Side-chain swaps in an antibody against a DUF1330 protein

The target was a DUF1330 domain-containing protein from Actinomycetes.

Target sequence: MAQYAERVREIVVAFGGTYRLRHREVRVLEGSWDREYLTLIEFPSMSRLMEFYESEEYRPWLELRKRSGEGDLIAVEG

Starting antibody Fv, numbered sequentially along each chain: VH: QVQLVQSGAEVKKPGESVKVSCKASGYTDDDTLQHWVRQAPGQGLEWMGWIFPSIGRTQYNEKFKGRVTITADKSTSTAYMELSSLRSEDTAVYYCARGGDDRDYWGQGTTVTVSS VL: DIQMTQSPSSLSASVGDRVTITCKASQNVYDDLAWYQQKPGKAPKLLISSVSSLQSGVPSRFSGSGSGTDFTLTISSLQPEDFATYFCQQDGNATYTFGQGTKVEIK

The two are predicted to dock like this:
């Protein structure tokens, strides 16, 4: 997973993403959220985000993350 | 093992352009940023820009105001940095660099001398 | 632009001394902080990435610490081969910035 974070960062940057929060510790105030850390990445648009997510460059790392079972990944239009 | 080999030293006059090459061997990972960094005599390191060779995306240091162009040729594993409208203060050693899993890799440096 | 300011600009120390070099960022750079060593006539060499992660082959006497805007490189027991100039670098998102460097001289 350390290799995942390092390699993905360069791909994110190359596709126009900007890290807004990087591995910030989560303090759960209410609910049953069980993830300890949050990373927030901003792209210029949802279409640019999907270009990254569906890219050939990200695909091996997407597969690695899915196999590890670590974390959740969601996209939100802001 | 990864090696970055740069083109040889250049002597230029003000107003000319220089194009430095950086050939990677032993490892050709197009999914990493490849940087260009220069160092004037007796001075610190100055980042010029990067390219992501897989898609040709670039980012430049604003200081160079459109004078720098970074390109890559994936078929030869070679990146290029071209600096135009040269001035005497562009006299420096120019390095290419890229990261790896457990260490960084730097070219040997290319000395560019700008003199009238 | 993120500015990286190193302190001191130069220092002299004896073999065996503990040496501390600081680096201050003009804004939060999280853990995107690296340290480089450069000897005269050579390309820089990465010592530490992500604030505190030693690169392969770097002696354990080198360590990094800090977070956010304030970072430190420490050499616990200075050796003759540590005579060099040290640079911090923010290696975050789109742009990259080096500190001005700290020259370490052996007394």
């Amino acid at each position: 997973m350390a290799q995942y974070a390092e390699r993905v960062r360069e791909i994110v940057v190359a596709f126009g993403g900007t890290y807004r929060l990087r591995h910030r510790e989560v303090r759960v105030l209410e609910g049953s959220w069980d993830r300890e850390y949050l990373t927030l990445i901003e792209f210029p648009s949802m279409s640019r985000l999907m270009e990254f997510y569906e890219s050939e460059e990200y695909r091996p790392w997407l597969e690695l993350r899915k196999r590890s079972g670590e974390g959740d990944l969601i996209a939100v239009e802001g | 093992q990864v090696q970055l080999v740069q083109s040889g030293a250049e002597v230029k006059k003000p107003g000319e352009s220089v194009k430095v090459s950086c050939k990677a061997s032993g490892y050709t990972d197009d999914d990493t940023l490849q940087h260009w960094v220069r160092q004037a005599p007796g001075q610190g390191l100055e980042w010029m820009g990067w390219i992501f060779p897989s898609i040709g995306r670039t980012q430049y240091n604003e200081k160079f105001k459109g004078r720098v162009t970074i390109t890559a040729d994936k078929s030869t594993s070679t990146a290029y940095m071209e600096l135009s409208s040269l001035r005497s203060e562009d006299t420096a050693v120019y390095y290419c660099a890229r990261g790896g899993d457990d260490r960084d890799y730097w070219g040997q440096g290319t000395t560019v001398t700008v003199s009238s | 632009d993120i500015q990286m300011t190193q302190s001191p600009s130069s220092l002299s120390a004896s073999v065996g001394d503990r040496v501390t070099i600081t680096c201050k960022a003009s804004q939060n750079v999280y853990d995107d902080l690296a340290w480089y060593q450069q000897k005269p006539g050579k390309a820089p060499k990465l010592l530490i990435s992500s604030v505190s992660s030693l690169q392969s082959g770097v002696p354990s006497r080198f360590s990094g610490s800090g977070s956010g805007t304030d970072f430190t490189l420490t050499i616990s027991s200075l050796q003759p081969e540590d005579f060099a100039t040290y640079f911090c670098q923010q290696d975050g998102n789109a742009t990259y910035t080096f500190g001005q460097g700290t020259k370490v001289e052996i007394k």

All structures and binding effects described here came from computation, not from experiment.

The first step made three swaps in the starting design, which served as the parent: heavy S54G + heavy I55M + light N93D. Heavy Ser54 had hydrogen-bonded to target Glu57, heavy Ile55 had rested on target Phe15, and light Asn93 had touched target Thr18 while bonding to the backbone of target Tyr19. Predicted binding was weaker, so the parent was kept. Methionine still reached target Phe15, but neither glycine nor aspartate held a steady contact, suggesting that the lost hydrogen bonds mattered.

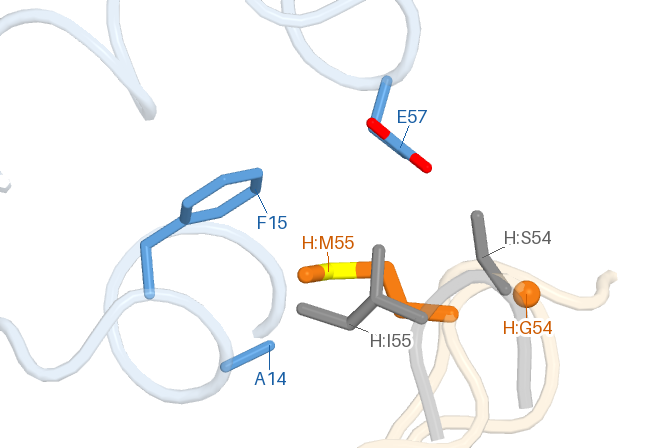
Heavy I55M and heavy S54G near target Ala14, Phe15 and Glu57, with old side chains gray, new ones orange and target residues blue. Here and below, any dashes link polar atoms that lie close in one sampled model; only those that persist from model to model count as bonds in the text.

Next came heavy T32A + light D32L + light Y96F. Light Asp32 had formed a salt bridge with target Arg22, whereas heavy Thr32 had only grazed target Arg7 and Glu10, and light Tyr96 target Arg9. Predicted binding was essentially unchanged, and the parent stayed. The leucine lay against target Arg22, as did light Asp31, and light Tyr30 met target Arg20. The other two swapped positions remained marginal. The added packing may have offset the lost salt bridge.

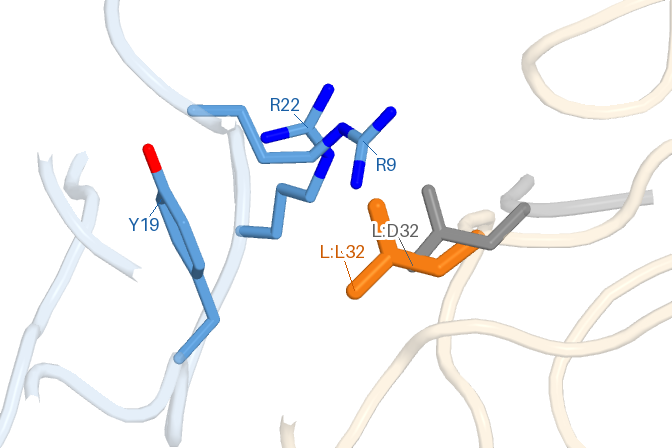
Light D32L with target Arg9, Tyr19 and Arg22.

Heavy D31H + heavy S54L changed two neighbors of target Glu57. Heavy Asp31 had pressed against it despite their shared negative charge, and heavy Ser54 had hydrogen-bonded to it. The variant ranked far worse and was dropped. It could not be placed reliably on the target, so there were no contacts to explain the result.

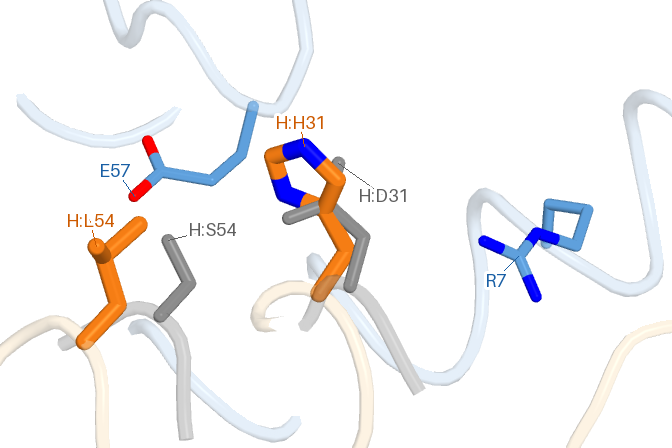
Heavy D31H and heavy S54L with target Arg7 and Glu57.

The fourth step was light D91Y alone, in CDR-L3, where the aspartate had used its backbone to hydrogen-bond to target Arg9. Predicted binding was stronger, and this design became the parent. Tyrosine kept the backbone bond and added packing against the same arginine. An aromatic ring offers a broad surface to arginine's long chain and flat charged tip, which probably accounted for the gain.

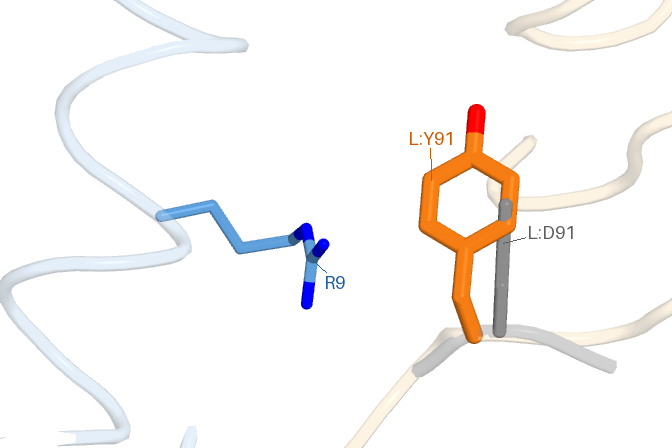
Light D91Y beside target Arg9.

Heavy L33Y + light S50G + light Y91V followed. Heavy Leu33 had held target Glu10 through packing and a hydrogen bond from its own backbone, light Tyr91 had held target Arg9 likewise, and light Ser50 had brushed target Glu6. The combination scored below the parent and was set aside. Heavy Tyr33 bonded to the backbone of target Glu10, glycine made no lasting contact, and valine scarcely reached target Arg9, although light Gly92 took over the backbone bond there. Contacts from heavy Trp50 to target Ala14 and from light Tyr30 to target Arg20 also disappeared. Removing the ring at light 91 was a plausible part of the cost.

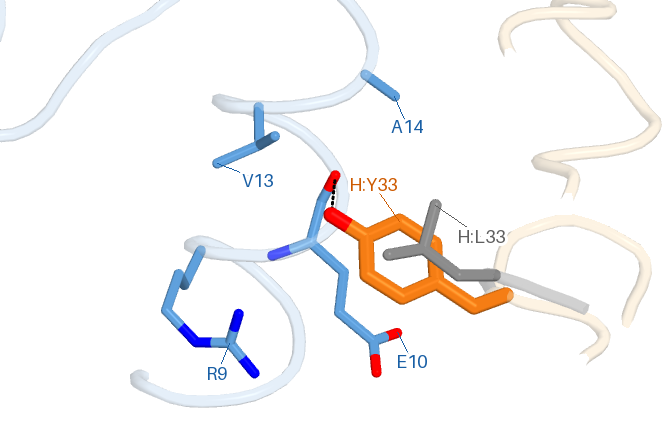
Heavy L33Y among target Arg9, Glu10, Val13 and Ala14.

The sixth step paired heavy L33F + light Y30L. Heavy Leu33 had sat on target Glu10, while light Tyr30 had bonded to the backbone of target Arg20 and leaned on target Arg22. Predicted binding improved, and both swaps entered the parent. Phenylalanine preserved the hold on target Glu10 and extended along the helix to Val13 and Ala14, while light Leu30 settled against target Tyr19. A salt bridge to target Arg7 also passed from heavy Asp101 to heavy Asp31. More nonpolar contact probably helped, though neither swap could be credited separately.

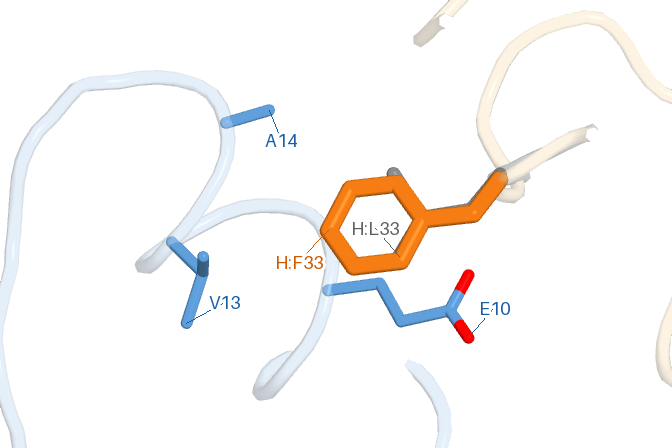
Heavy L33F with target Glu10, Val13 and Ala14.

Heavy D31A then replaced the aspartate that bridged to target Arg7 and touched target Glu57. The design scored about level with the parent and was not adopted. Alanine still touched target Glu57, and heavy Thr32 gained a hydrogen bond to target Glu10. The lost bridge seemed dispensable, perhaps because heavy Asp29 already paired with the same arginine.

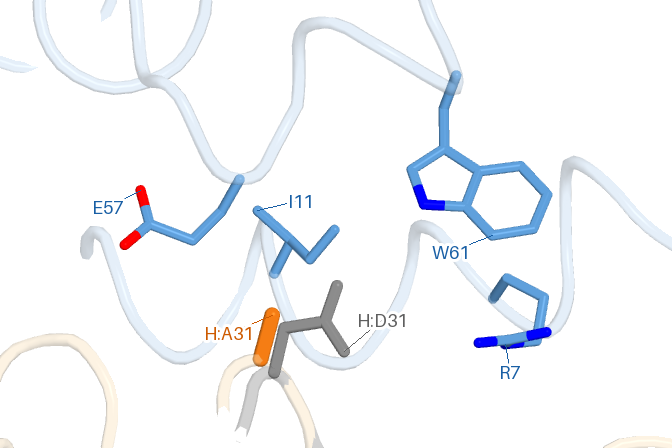
Heavy D31A with target Arg7, Ile11, Glu57 and Trp61.

In the eighth step, heavy F33V exchanged the ring that spanned target Glu10, Val13 and Ala14. Predicted binding was much weaker, and phenylalanine stayed. Valine touched only target Glu10 and no longer made the backbone bond. Heavy Arg57 also lost its bond to target Ala14, and new contacts from heavy Thr32, Trp50 and Ile55 did not compensate. A short side chain that branches next to the backbone probably could not fill this site or seat the loop as well.

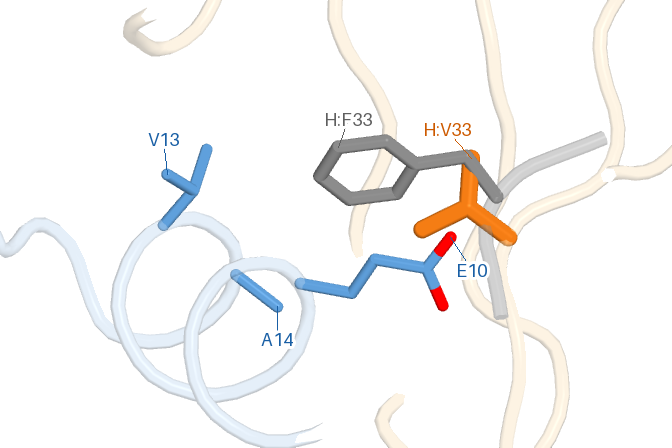
Heavy F33V with target Glu10, Val13 and Ala14.

The next pair was heavy R57W + light Y91F. Heavy Arg57 had bonded to the backbone of target Ala14 while lying near the like charge of target Arg48, and light Tyr91 had rested on target Arg9. This variant ranked far worse and was discarded. Tryptophan lay on target Ala14 and Phe15 without the bond, and heavy Asp31, Phe52 and Ile55 lost contacts with the helix. Light Phe91 still engaged target Arg9. The bulky tryptophan may have disturbed its neighbors, but a cost from removing the tyrosine hydroxyl could not be excluded.

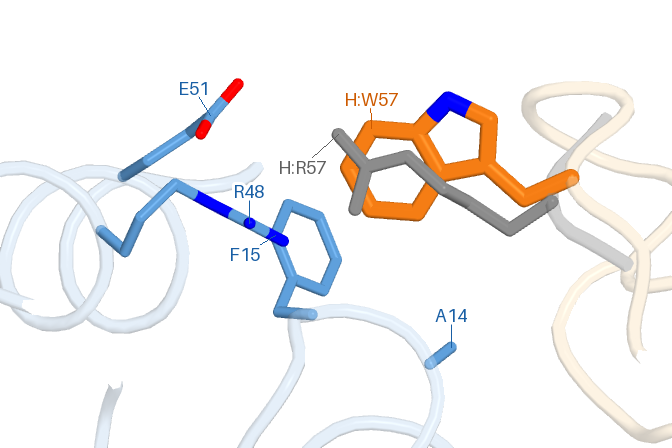
Heavy R57W near target Ala14, Phe15, Arg48 and Glu51.

Heavy I55L moved the branch point of a side chain that had covered target Ala14 and Phe15. Predicted binding was about the same, leaving the parent in place. Leucine covered the same residues, with some rearrangement at heavy Phe52 and Arg57. This nonpolar patch apparently accepted either shape.

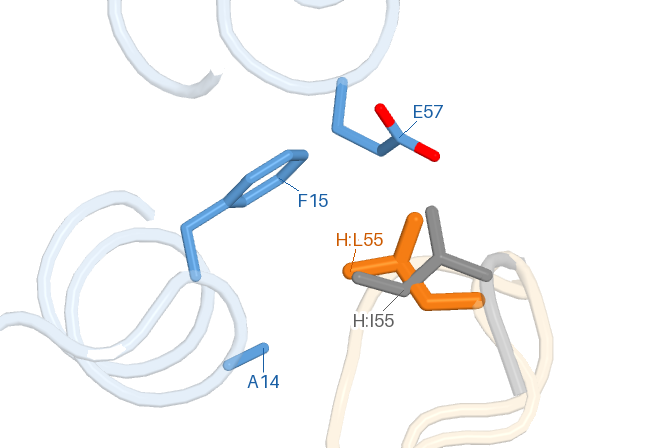
Heavy I55L with target Ala14, Phe15 and Glu57.

The eleventh step combined heavy D29S + heavy F33Y + heavy R57H. The old residues had supplied, respectively, a salt bridge to target Arg7, a ring across target Glu10, Val13 and Ala14, and a bond to the backbone of target Ala14. Predicted binding was greatly reduced, and none of the swaps was kept. Histidine preserved the bond, but serine lost touch with the target. Tyrosine again bonded to the backbone of target Glu10 and did not cover Val13 or Ala14. Accommodating its hydroxyl may have displaced the ring, compounding the loss of the salt bridge.

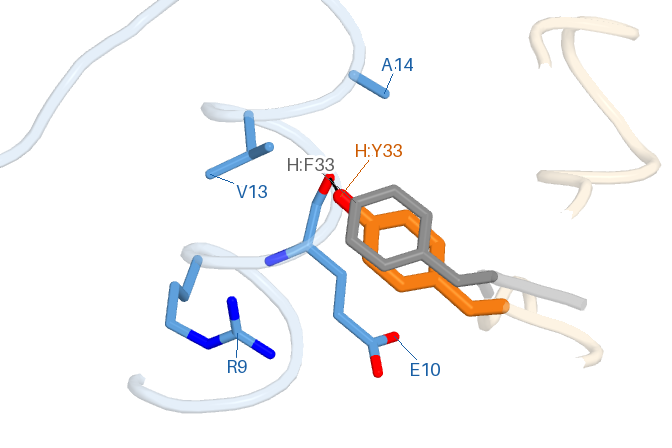
Heavy F33Y among target Arg9, Glu10, Val13 and Ala14.

Heavy D29N + heavy S54N put amides in place of the aspartate paired with target Arg7 and the serine bonded to target Glu57. The result ranked worse than the parent, which was retained. Heavy Asn54 reproduced the serine's contacts, whereas heavy Asn29 only skimmed target Arg7, and heavy Phe52 slipped off target Glu10. Since asparagine resembles aspartate in shape but is neutral, the missing charge at heavy 29 was the likelier cause.

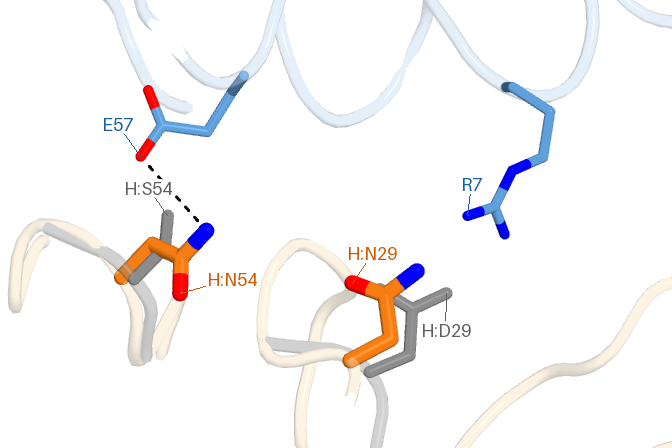
Heavy S54N and heavy D29N with target Arg7 and Glu57.

Then came heavy R57K + heavy D101G. The arginine had bonded to the backbone of target Ala14, and the aspartate, in CDR-H3, had made only glancing contact with target Gln3 and Arg7. With predicted binding practically unchanged, the parent stood. Lysine touched target Ala14 without the bond, glycine grazed target Glu6, and heavy Thr32 moved against target Arg7. The hydrogen bond from heavy 57 therefore appeared not to be essential.

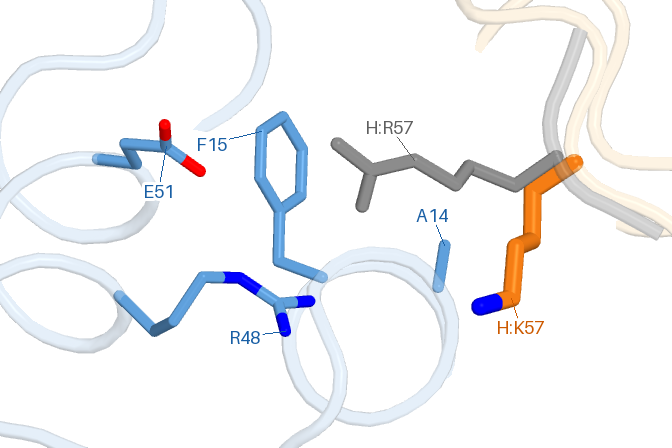
Heavy R57K near target Ala14, Phe15, Arg48 and Glu51.

The fourteenth step made heavy D101G by itself, removing the side chain that brushed target Gln3 and Arg7. It ranked alongside the parent and was not carried forward. Glycine lay just within reach of target Glu6, and heavy Arg103 came near the like charge of target Arg7. The aspartate had probably contributed little in this parent.

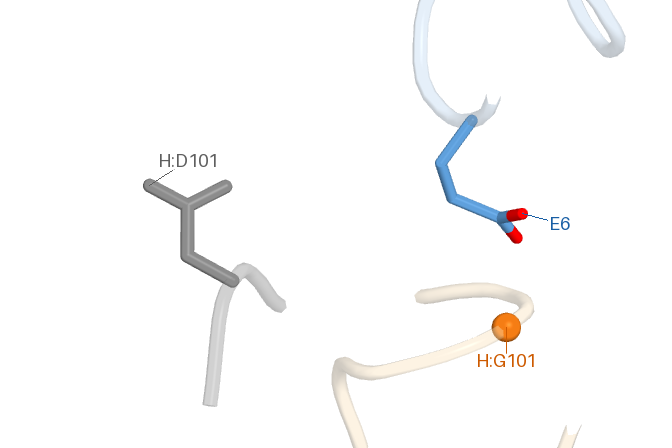
Heavy D101G near target Glu6, with the old binder laid onto the new pose.

Heavy D31A + heavy R57K + light D32F altered three charged residues. Heavy Asp31 had paired with target Arg7, heavy Arg57 had bonded to target Ala14, and light Asp32 had paired with target Arg22. The design scored above the parent and replaced it. Light Phe32 nestled against target Arg9, Tyr19 and Arg22, while light Asp31 took over the salt bridge to Arg22. Alanine touched target Glu57, lysine hardly met target Ala14, and heavy Thr32 bonded to target Glu10. Both heavy swaps had appeared neutral earlier, making the phenylalanine the likeliest contributor, although it was never tested alone. Its ring reached more of the target than leucine had at that position.

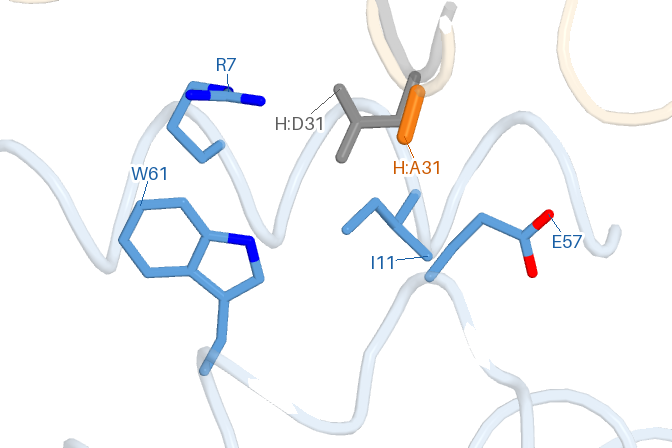
Heavy D31A with target Arg7, Ile11, Glu57 and Trp61.

The sixteenth step was heavy F33N + heavy I55P. In this parent, heavy Phe33 had covered target Glu10 and Val13, and heavy Ile55 target Ala14 and Phe15. Predicted binding was far weaker, so the pair was rejected. Asparagine kept the backbone bond and packing at target Glu10 but missed Val13, and proline left its patch to graze target Glu57. Heavy Ala31, Thr32 and Ser54 lost contacts too. Uncovering the helix's nonpolar face probably hurt, and proline may also have bent CDR-H2.

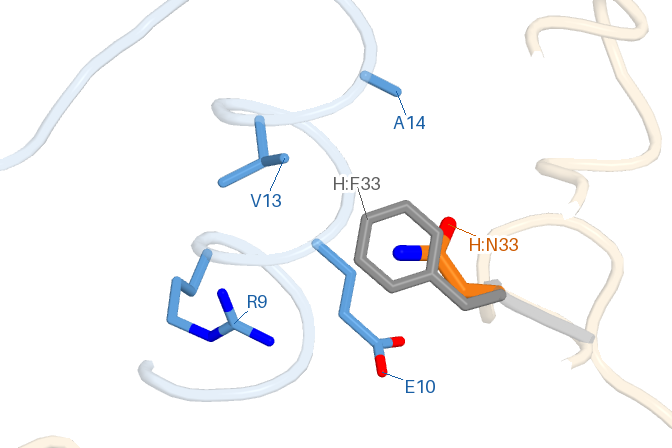
Heavy F33N among target Arg9, Glu10, Val13 and Ala14.

Heavy F33L + light L30I replaced the ring on target Glu10 and Val13 and the leucine on target Tyr19 and Arg20. The variant scored about the same, and the parent remained. Isoleucine matched the old contacts, while heavy Leu33 held target Glu10, backbone bond included, without reaching Val13. Heavy Thr32 and Ile55 gave up contacts with the helix, and light Ser50 gained a hydrogen bond to target Arg22. Leucine seemed large and nonpolar enough for heavy 33, a reason not to assign the sixth step's gain to the ring alone.

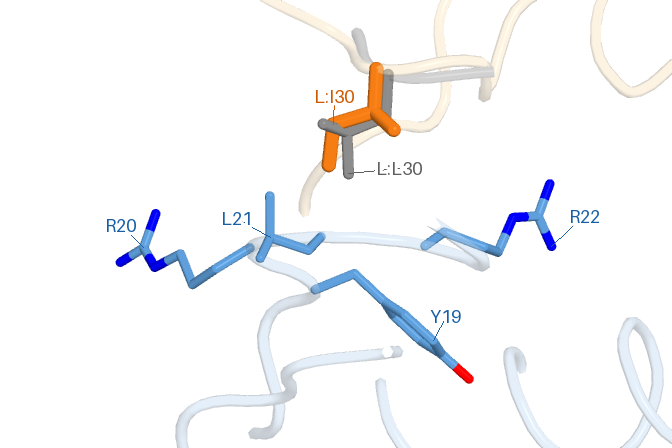
Light L30I with target Tyr19, Arg20, Leu21 and Arg22.

The best design came from the fifteenth step and ranked far better than the start, with a confidently predicted interface. It carried heavy D31A + heavy L33F + heavy R57K + light Y30L + light D32F + light D91Y.

Final sequence: VH: QVQLVQSGAEVKKPGESVKVSCKASGYTDDATFQHWVRQAPGQGLEWMGWIFPSIGKTQYNEKFKGRVTITADKSTSTAYMELSSLRSEDTAVYYCARGGDDRDYWGQGTTVTVSS VL: DIQMTQSPSSLSASVGDRVTITCKASQNVLDFLAWYQQKPGKAPKLLISSVSSLQSGVPSRFSGSGSGTDFTLTISSLQPEDFATYFCQQYGNATYTFGQGTKVEIK

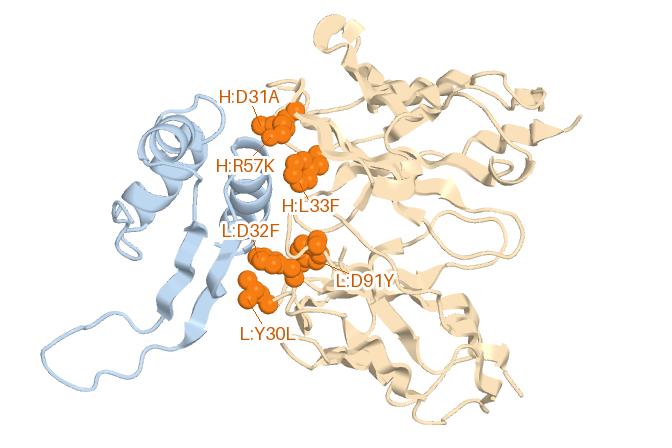
The whole final complex, with the target pale blue, the binder pale orange and the side chains that differ from the start as orange spheres.

On the heavy chain, the predictions favored nonpolar cover for the target helix from Glu10 to Phe15. That meant phenylalanine or leucine at heavy 33 and isoleucine or leucine at heavy 55, alongside heavy Phe52, which was never varied. Around that patch, they favored a negative charge at heavy 29 for target Arg7 and probably a hydrogen-bonding residue at heavy 54 for target Glu57, though both inferences rested on combined swaps. Heavy 31 tolerated alanine, heavy 57 lysine and heavy 101 glycine.

On the light chain, the predictions favored aromatic rings over aspartates at light 91 and probably light 32, even though these faced the positive charges of target Arg9 and Arg22. Leucine or isoleucine suited light 30, against target Tyr19 and Arg20. The clearest thing to avoid was valine at heavy 33. Predicted binding was also weaker in combinations that put a polar group at heavy 33, a neutral residue at heavy 29, glycine or leucine at heavy 54, proline at heavy 55, tryptophan at heavy 57 or valine at light 91.